Engineer: A methionine sits among the greasy side chains on one helical face of our target, a DUF4145 domain-containing protein from Halomonas sedimenti. The target's sequence is: MGYLTASFEDLDQHAMEQLVIETNELSPILRGHIFIEKTLETLISRNLEIPQAFFSRNRGFDLKLDLARAMGLLSEAYYLSLKALNSIRNSYSHQAAYKVSFEELNSLKFGWEPIQKEAYAKACQKGIDEAARVAMIFLCGRLLTWLAAQMHNRVAGGV

The 72-residue minibinder starts as: MRVEKLIEILKKFFKAIEKTIVNPDESDGEKLLERIVERFRRRSKGLASTELHVVFFEELEEILYKLFKKSR

Predicted complex (target, then binder):
Amino acid sequence: MGYLTASFEDLDQHAMEQLVIETNELSPILRGHIFIEKTLETLISRNLEIPQAFFSRNRGFDLKLDLARAMGLLSEAYYLSLKALNSIRNSYSHQAAYKVSFEELNSLKFGWEPIQKEAYAKACQKGIDEAARVAMIFLCGRLLTWLAAQMHNRVAGGV
Amino acid sequence: MRVEKLIEILKKFFKAIEKTIVNPDESDGEKLLERIVERFRRRSKGLASTELHVVFFEELEEILYKLFKKSR
């Protein structure tokens, strides 16, 4: 799929719909992973002189994540959280009856405010699927806020 | 157009979370949803795409905070 040849606005909106609309086909983890991958692609492409040279072919999530970290576009905390997310996503691909654990979801947390911790704790009381959905919303929102800050700095500095 | 599409998504999200987490008093939820939608319209005026999506995610988090607060 050619993310750079399609409108990022259209792709972002589609990814957001997939993230927030519950389906029988994908767990909240898989839907959030899709959204985060698209966000990483945006972050990287805005910081490359010729993004098409990199994105003319599909690139794996790990490669994009490592590139973003190597380019200094992600803090260590974001990098480690997204590596943990990708590991969870890969478990869904390789284990027939895999179900994410609360311990695995907890590895996605960093820098949460008390209100976020309270909401997550209540979602955990409802079950693992609700906990995963809440954790993914918080992670996606934090990454998008980070991207917005990076895009603002690039526009201000590179006009 | 883009704001109205995001509002549709907010409403769907609200109802999905409400059914899962909160007691089924739909009248209380309807007023809360109206307030959230109105706030999103005000906050989204004049925003560029990325900033609009940041505000959108902040409203998703508000939905979670408010509905979980009502959850027993």

Analyst: That is the target's Met16, which lies against the binder's third helix. Every structure and binding effect we discuss is inferred by computation rather than observed.

Engineer: Each candidate mutates our best binder so far, the reference. Would tyrosine in place of Phe56 hurt how it sticks?

Analyst: Yes, it's predicted to hurt. Phe56, in the third helix, rests on the target's Met16, and the variant has no reliable pose. The added hydroxyl may be unwelcome in that nonpolar contact.

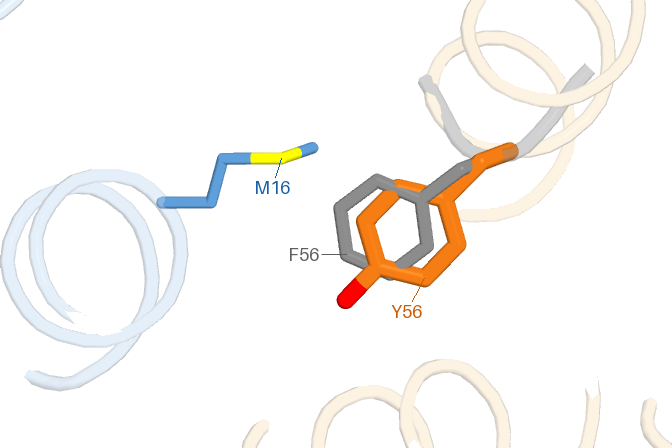
Tyrosine in place of Phe56 near Met16, with the old side chain gray, the new one orange and the target's residues blue. Each close-up shows one of several predicted models, with close polar atoms joined by dashes; the text follows the consensus of the predictions, so the two can differ.

Engineer: Does proline in place of Val54 leave affinity intact?

Analyst: No, predicted affinity drops. Val54 touches the target's Leu144, and with proline the binder's placement becomes uncertain. Proline lacks a backbone NH, so it probably distorts the third helix.

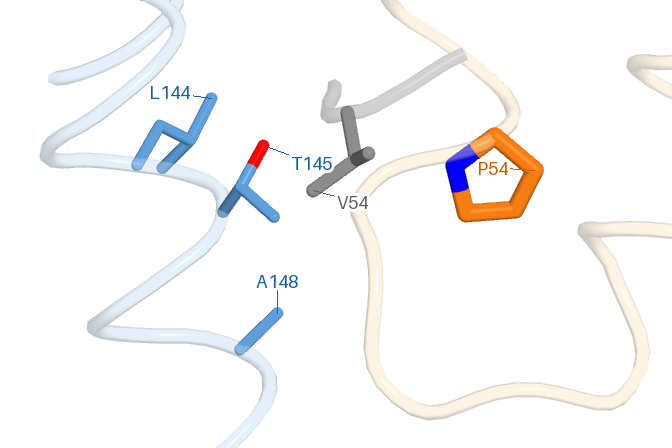
Proline in place of Val54, laid onto the reference pose, beside the target's Leu144, Thr145 and Ala148.

Engineer: Does aspartate in place of Glu61 weaken the interaction?

Analyst: Yes, in the model it does, and no convincing complex emerges. Glu61, also in the third helix, leans on the target's Phe138. Aspartate offers less hydrocarbon and may hold its charge too near that greasy surface.

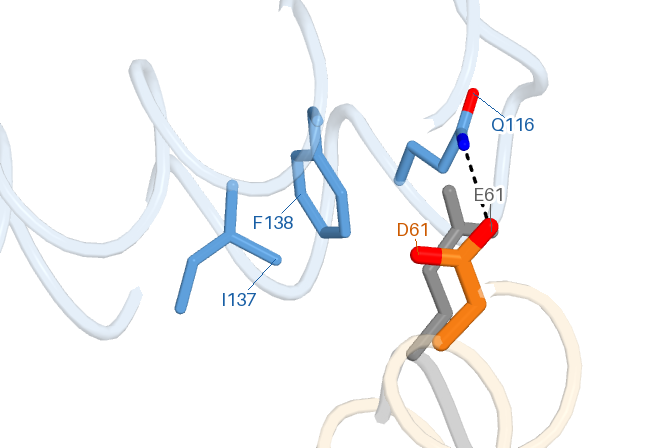
Aspartate in place of Glu61, with the target's Gln116, Ile137 and Phe138.

Engineer: With asparagine in place of Phe13, does the binder become less sticky?

Analyst: Yes, it's expected to be less sticky. Phe13 reaches from the first helix to the target's Val20 and Ile137. A small polar amide presumably cannot cover them, and the docking turns doubtful.

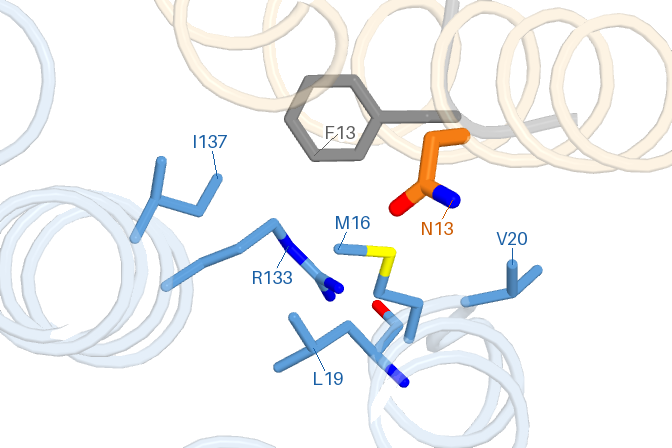
Asparagine in place of Phe13, near the target's Val20, Arg133 and Ile137.

Engineer: For binding, is arginine in place of Phe68 an upgrade or a downgrade?

Analyst: A predicted downgrade, without a dependable pose. Phe68, late in the third helix, lies on the target's Lys122, Ala123 and Val134. Arginine removes the ring and may bring positive charge too near the lysine.

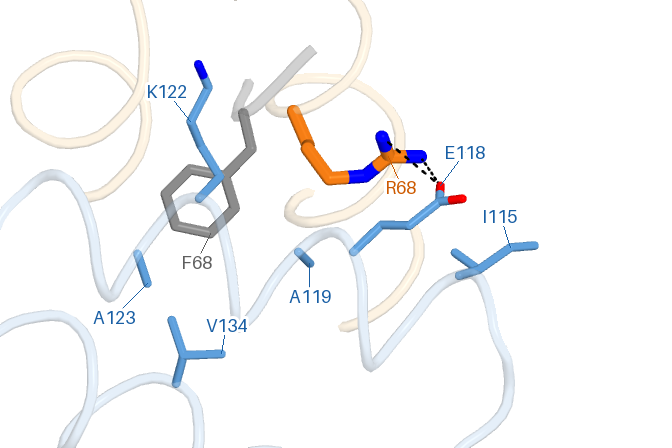
Arginine in place of Phe68, with the target's Lys122, Ala123 and Val134.

Engineer: Would histidine in place of Phe13 hurt binding?

Analyst: Yes, that's the prediction, and the model cannot place the binder confidently. Histidine keeps a ring, but a smaller, polar one that seems ill suited to the target's Val20 and Ile137.

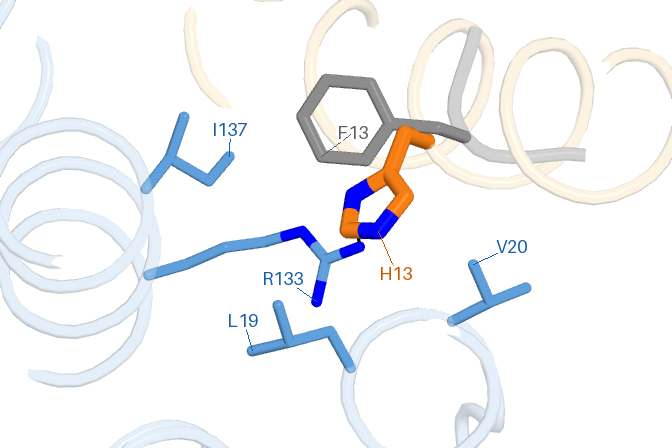
Histidine in place of Phe13, near the target's Leu19, Val20 and Ile137.

Engineer: Does threonine in place of Glu61 leave affinity intact?

Analyst: Yes, computed affinity is about the same. Threonine keeps the target's Phe138 and adds Ile115, while first-helix contacts reshuffle. So position 61 apparently needs no charge, and threonine's methyl may supply packing that aspartate cannot. The reference keeps glutamate.

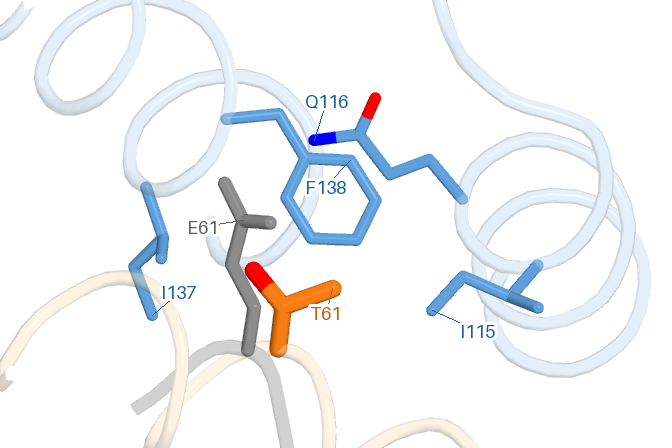
Threonine in place of Glu61, beside the target's Ile115 and Phe138.

Engineer: Does leucine in place of Phe13 weaken the interaction?

Analyst: Yes, it's predicted to, again leaving the pose unresolved. Leucine is nonpolar, so greasiness alone seems insufficient. Taken with asparagine and histidine, this suggests the target's Val20 and Ile137 favor phenylalanine's size and flat shape too.

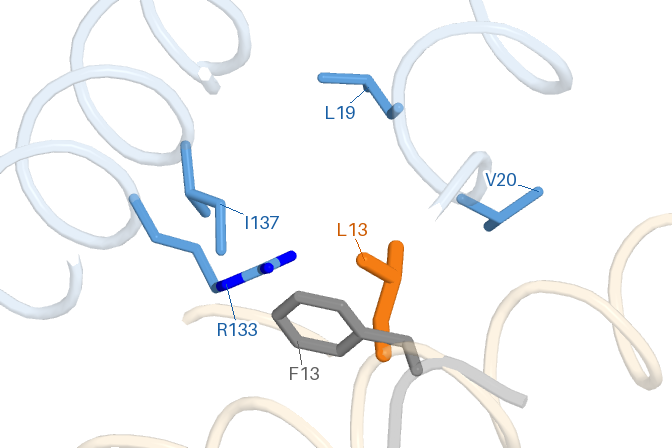
Leucine in place of Phe13, near the target's Val20, Arg133 and Ile137.

Engineer: With tryptophan in place of Phe57, is the binder less sticky?

Analyst: Yes, less sticky in the model. Phe57 projects from the third helix into a pocket of the target's Met16, Leu19, Phe35, Cys140, Gly141 and Leu144. Tryptophan finds no trustworthy fit, probably because it is too bulky.

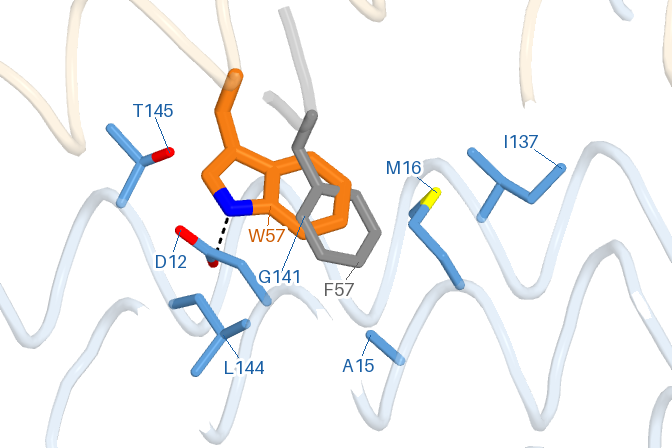
Tryptophan in place of Phe57, among the target's Met16, Ile137, Gly141 and Leu144.

Engineer: Is glutamine in place of Ala16 an upgrade or a downgrade?

Analyst: A predicted upgrade. This first-helix alanine only grazes the target's Arg133. Glutamine reaches the target's loop at Ile21 and Glu22, hydrogen bonding to the Glu22 backbone and to Arg133. An amide both donates and accepts hydrogen bonds, which likely suits this polar edge. This candidate becomes the reference.

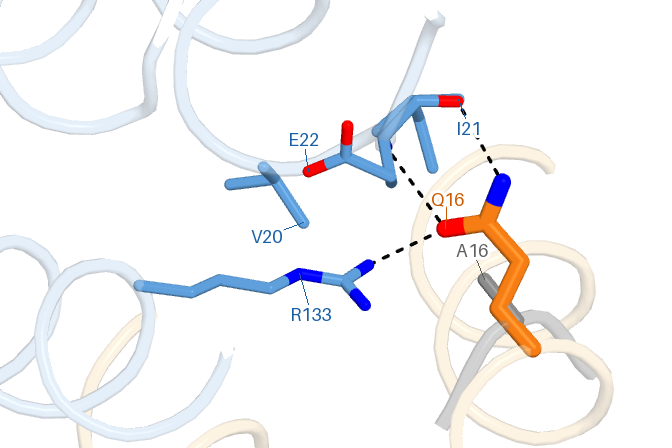
Glutamine in place of Ala16, with the target's Ile21, Glu22 and Arg133.

Engineer: Would lysine in place of Arg41 hurt binding?

Analyst: No, likely no real effect. Neither side chain makes lasting contact with the target from this second-helix position, and the charge is conserved. The reference stays.

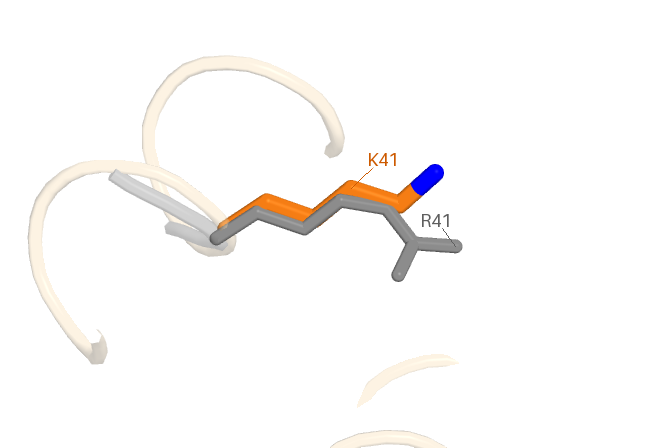
Lysine in place of Arg41, with no target residue close enough to draw.

Engineer: Does glutamate in place of Ile17 leave affinity intact?

Analyst: Yes, predicted affinity holds. Ile17, in the first helix, just brushes the target's Glu130 and Arg133. Glutamate forms a salt bridge with Arg133 but sits near the like-charged Glu130, and the binder's Gln16 loses its hydrogen bond to Arg133. These effects may cancel, and isoleucine remains.

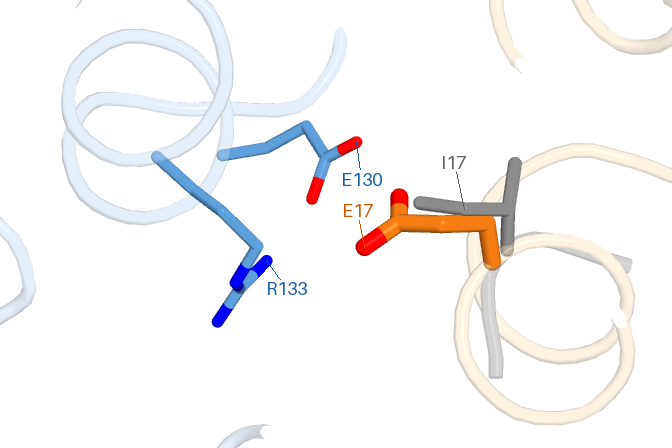
Glutamate in place of Ile17, near the target's Glu130 and Arg133.

Engineer: Does tyrosine in place of Phe57 weaken the interaction?

Analyst: Yes, the predicted weakening is large, with no credible pose. Phenylalanine fills the pocket around the target's Leu19, Phe35 and Cys140, where a hydroxyl probably lacks room or a partner. Like tryptophan, tyrosine adds both bulk and a polar group.

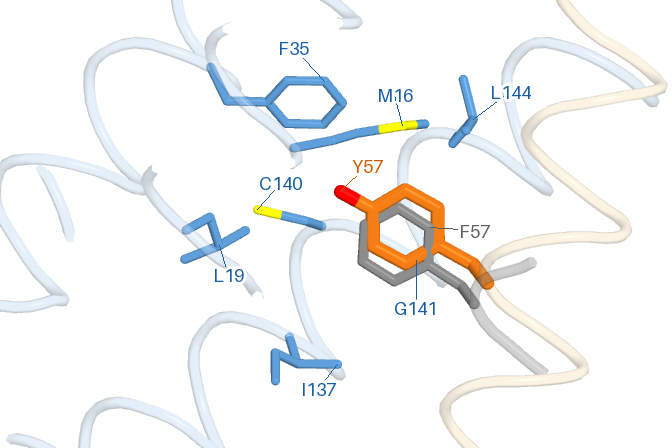
Tyrosine in place of Phe57, among the target's Met16, Leu19, Phe35, Cys140 and Leu144.

Engineer: With asparagine in place of Arg72, is the binder less sticky?

Analyst: No, about equally sticky by computation. The binder's last residue sits near the target's Lys122, positive against positive. Asparagine removes that pairing but scarcely reaches the lysine. Repulsion at a chain end may cost little, and the mutation isn't kept.

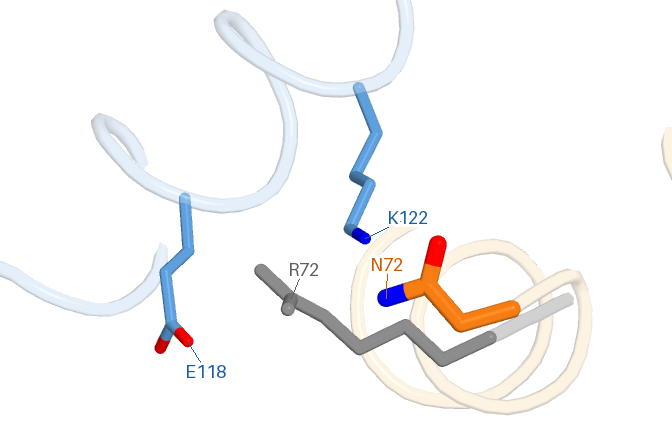
Asparagine in place of Arg72, near the target's Glu118 and Lys122.

Engineer: Is isoleucine in place of Tyr65 an upgrade or a downgrade?

Analyst: A large predicted upgrade, and the new reference. Both residues meet the target's Ile115 from the third helix, so that contact alone doesn't explain it. Nearby, the binder's Leu64 gains the target's Ile137 and Phe68 gains Val134, although Phe13 loses Ile137. Perhaps the compact side chain lets this helix settle better.

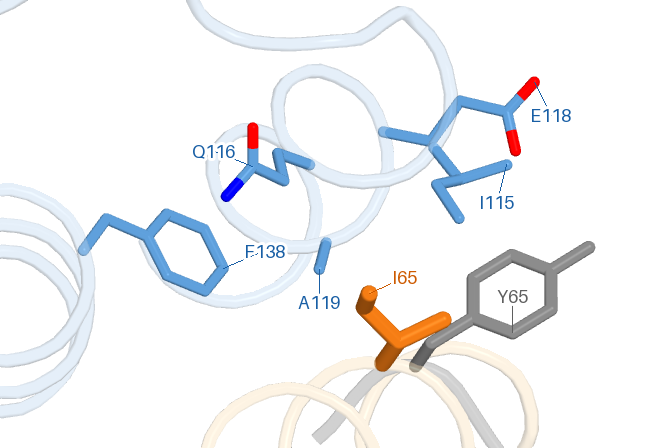
Isoleucine in place of Tyr65, beside the target's Ile115, Ala119 and Phe138.

Engineer: Would leucine in place of Thr50 hurt binding?

Analyst: No, it should help, according to the model. Thr50, at the start of the third helix, touches the target's Ala148 and Met151. Leucine keeps both and adds Leu144 and Leu147, plausibly covering more of this hydrophobic patch. The binder's His53 loses a hydrogen bond to the target's Asp12, but the mutation carries forward.

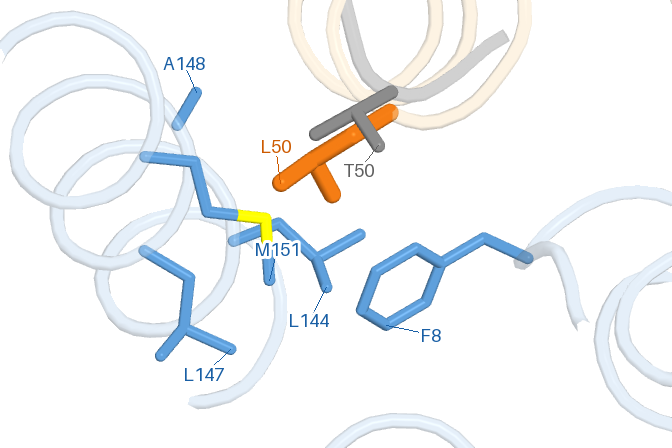
Leucine in place of Thr50, with the target's Leu144, Leu147, Ala148 and Met151.

Engineer: Does alanine in place of Gln16 leave affinity intact?

Analyst: No, predicted affinity drops sharply. The reversion gives up packing on the target's Ile21 and Glu22, along with the hydrogen bonds to the Glu22 backbone and Arg133. Only a faint touch on Arg133 remains. Glutamine evidently still matters alongside the later mutations, and it stays.

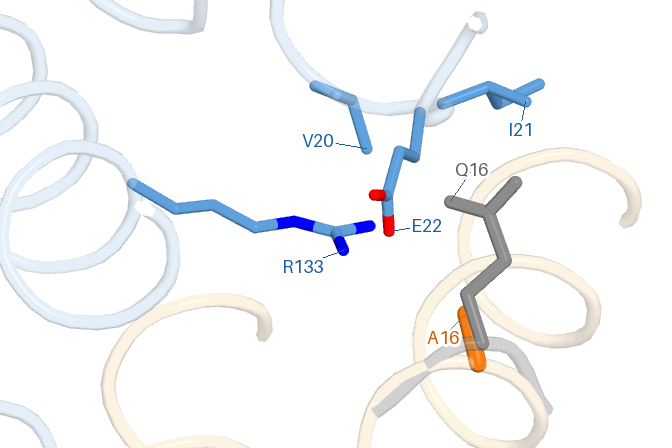
Alanine in place of Gln16, with the target's Ile21, Glu22 and Arg133.

Engineer: Does asparagine in place of Leu60 weaken the interaction?

Analyst: Yes, greatly, in the prediction, and no firm pose survives. Leu60 covers the target's Val20 and Ile137 from the third helix. Asparagine is similar in size, so burying its polar amide is the likely problem.

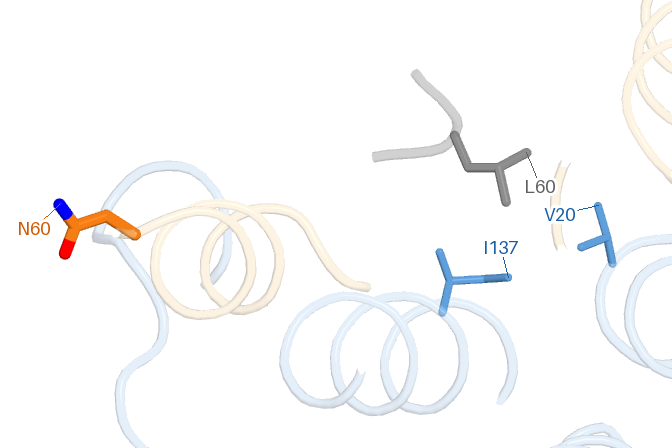
Asparagine in place of Leu60, laid onto the reference pose, near the target's Val20 and Ile137.

Engineer: Which design comes out best overall?

Analyst: The one carrying Gln16, Leu50 and Ile65. It has a confidently modelled interface and is predicted to bind far better than the start. Its sequence is: MRVEKLIEILKKFFKQIEKTIVNPDESDGEKLLERIVERFRRRSKGLASLELHVVFFEELEEILIKLFKKSR

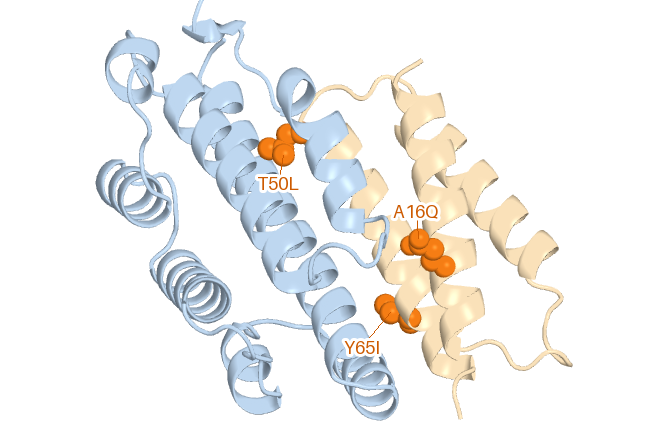
The whole final complex, target pale blue and binder pale orange, with side chains that differ from the start as orange spheres.

Engineer: So what does this target want from a binder?

Analyst: The predictions favor a nonpolar strip along the binder's third helix. Phe57 fills the central pocket, Phe56 rests on the target's Met16, and Leu60 covers its Val20 and Ile137. Toward one end, Leu50 spans the patch from the target's Leu144 to Met151. Toward the other, a compact Ile65 meets the target's Ile115, and Phe68 lies over its Val134. From the first helix, they favor Phe13 on the target's Val20 and a long, neutral Gln16 bonding to its Glu22 backbone and Arg133.

Binder positions 17, 41 and 72 tolerate the swaps tried, and 61 accepts glutamate or threonine but not aspartate. The predictions argue against proline within the third helix, polar or charged replacements for the packed phenylalanines and Leu60, anything larger than phenylalanine at 57, and shrinking the side chains at 13 or 16.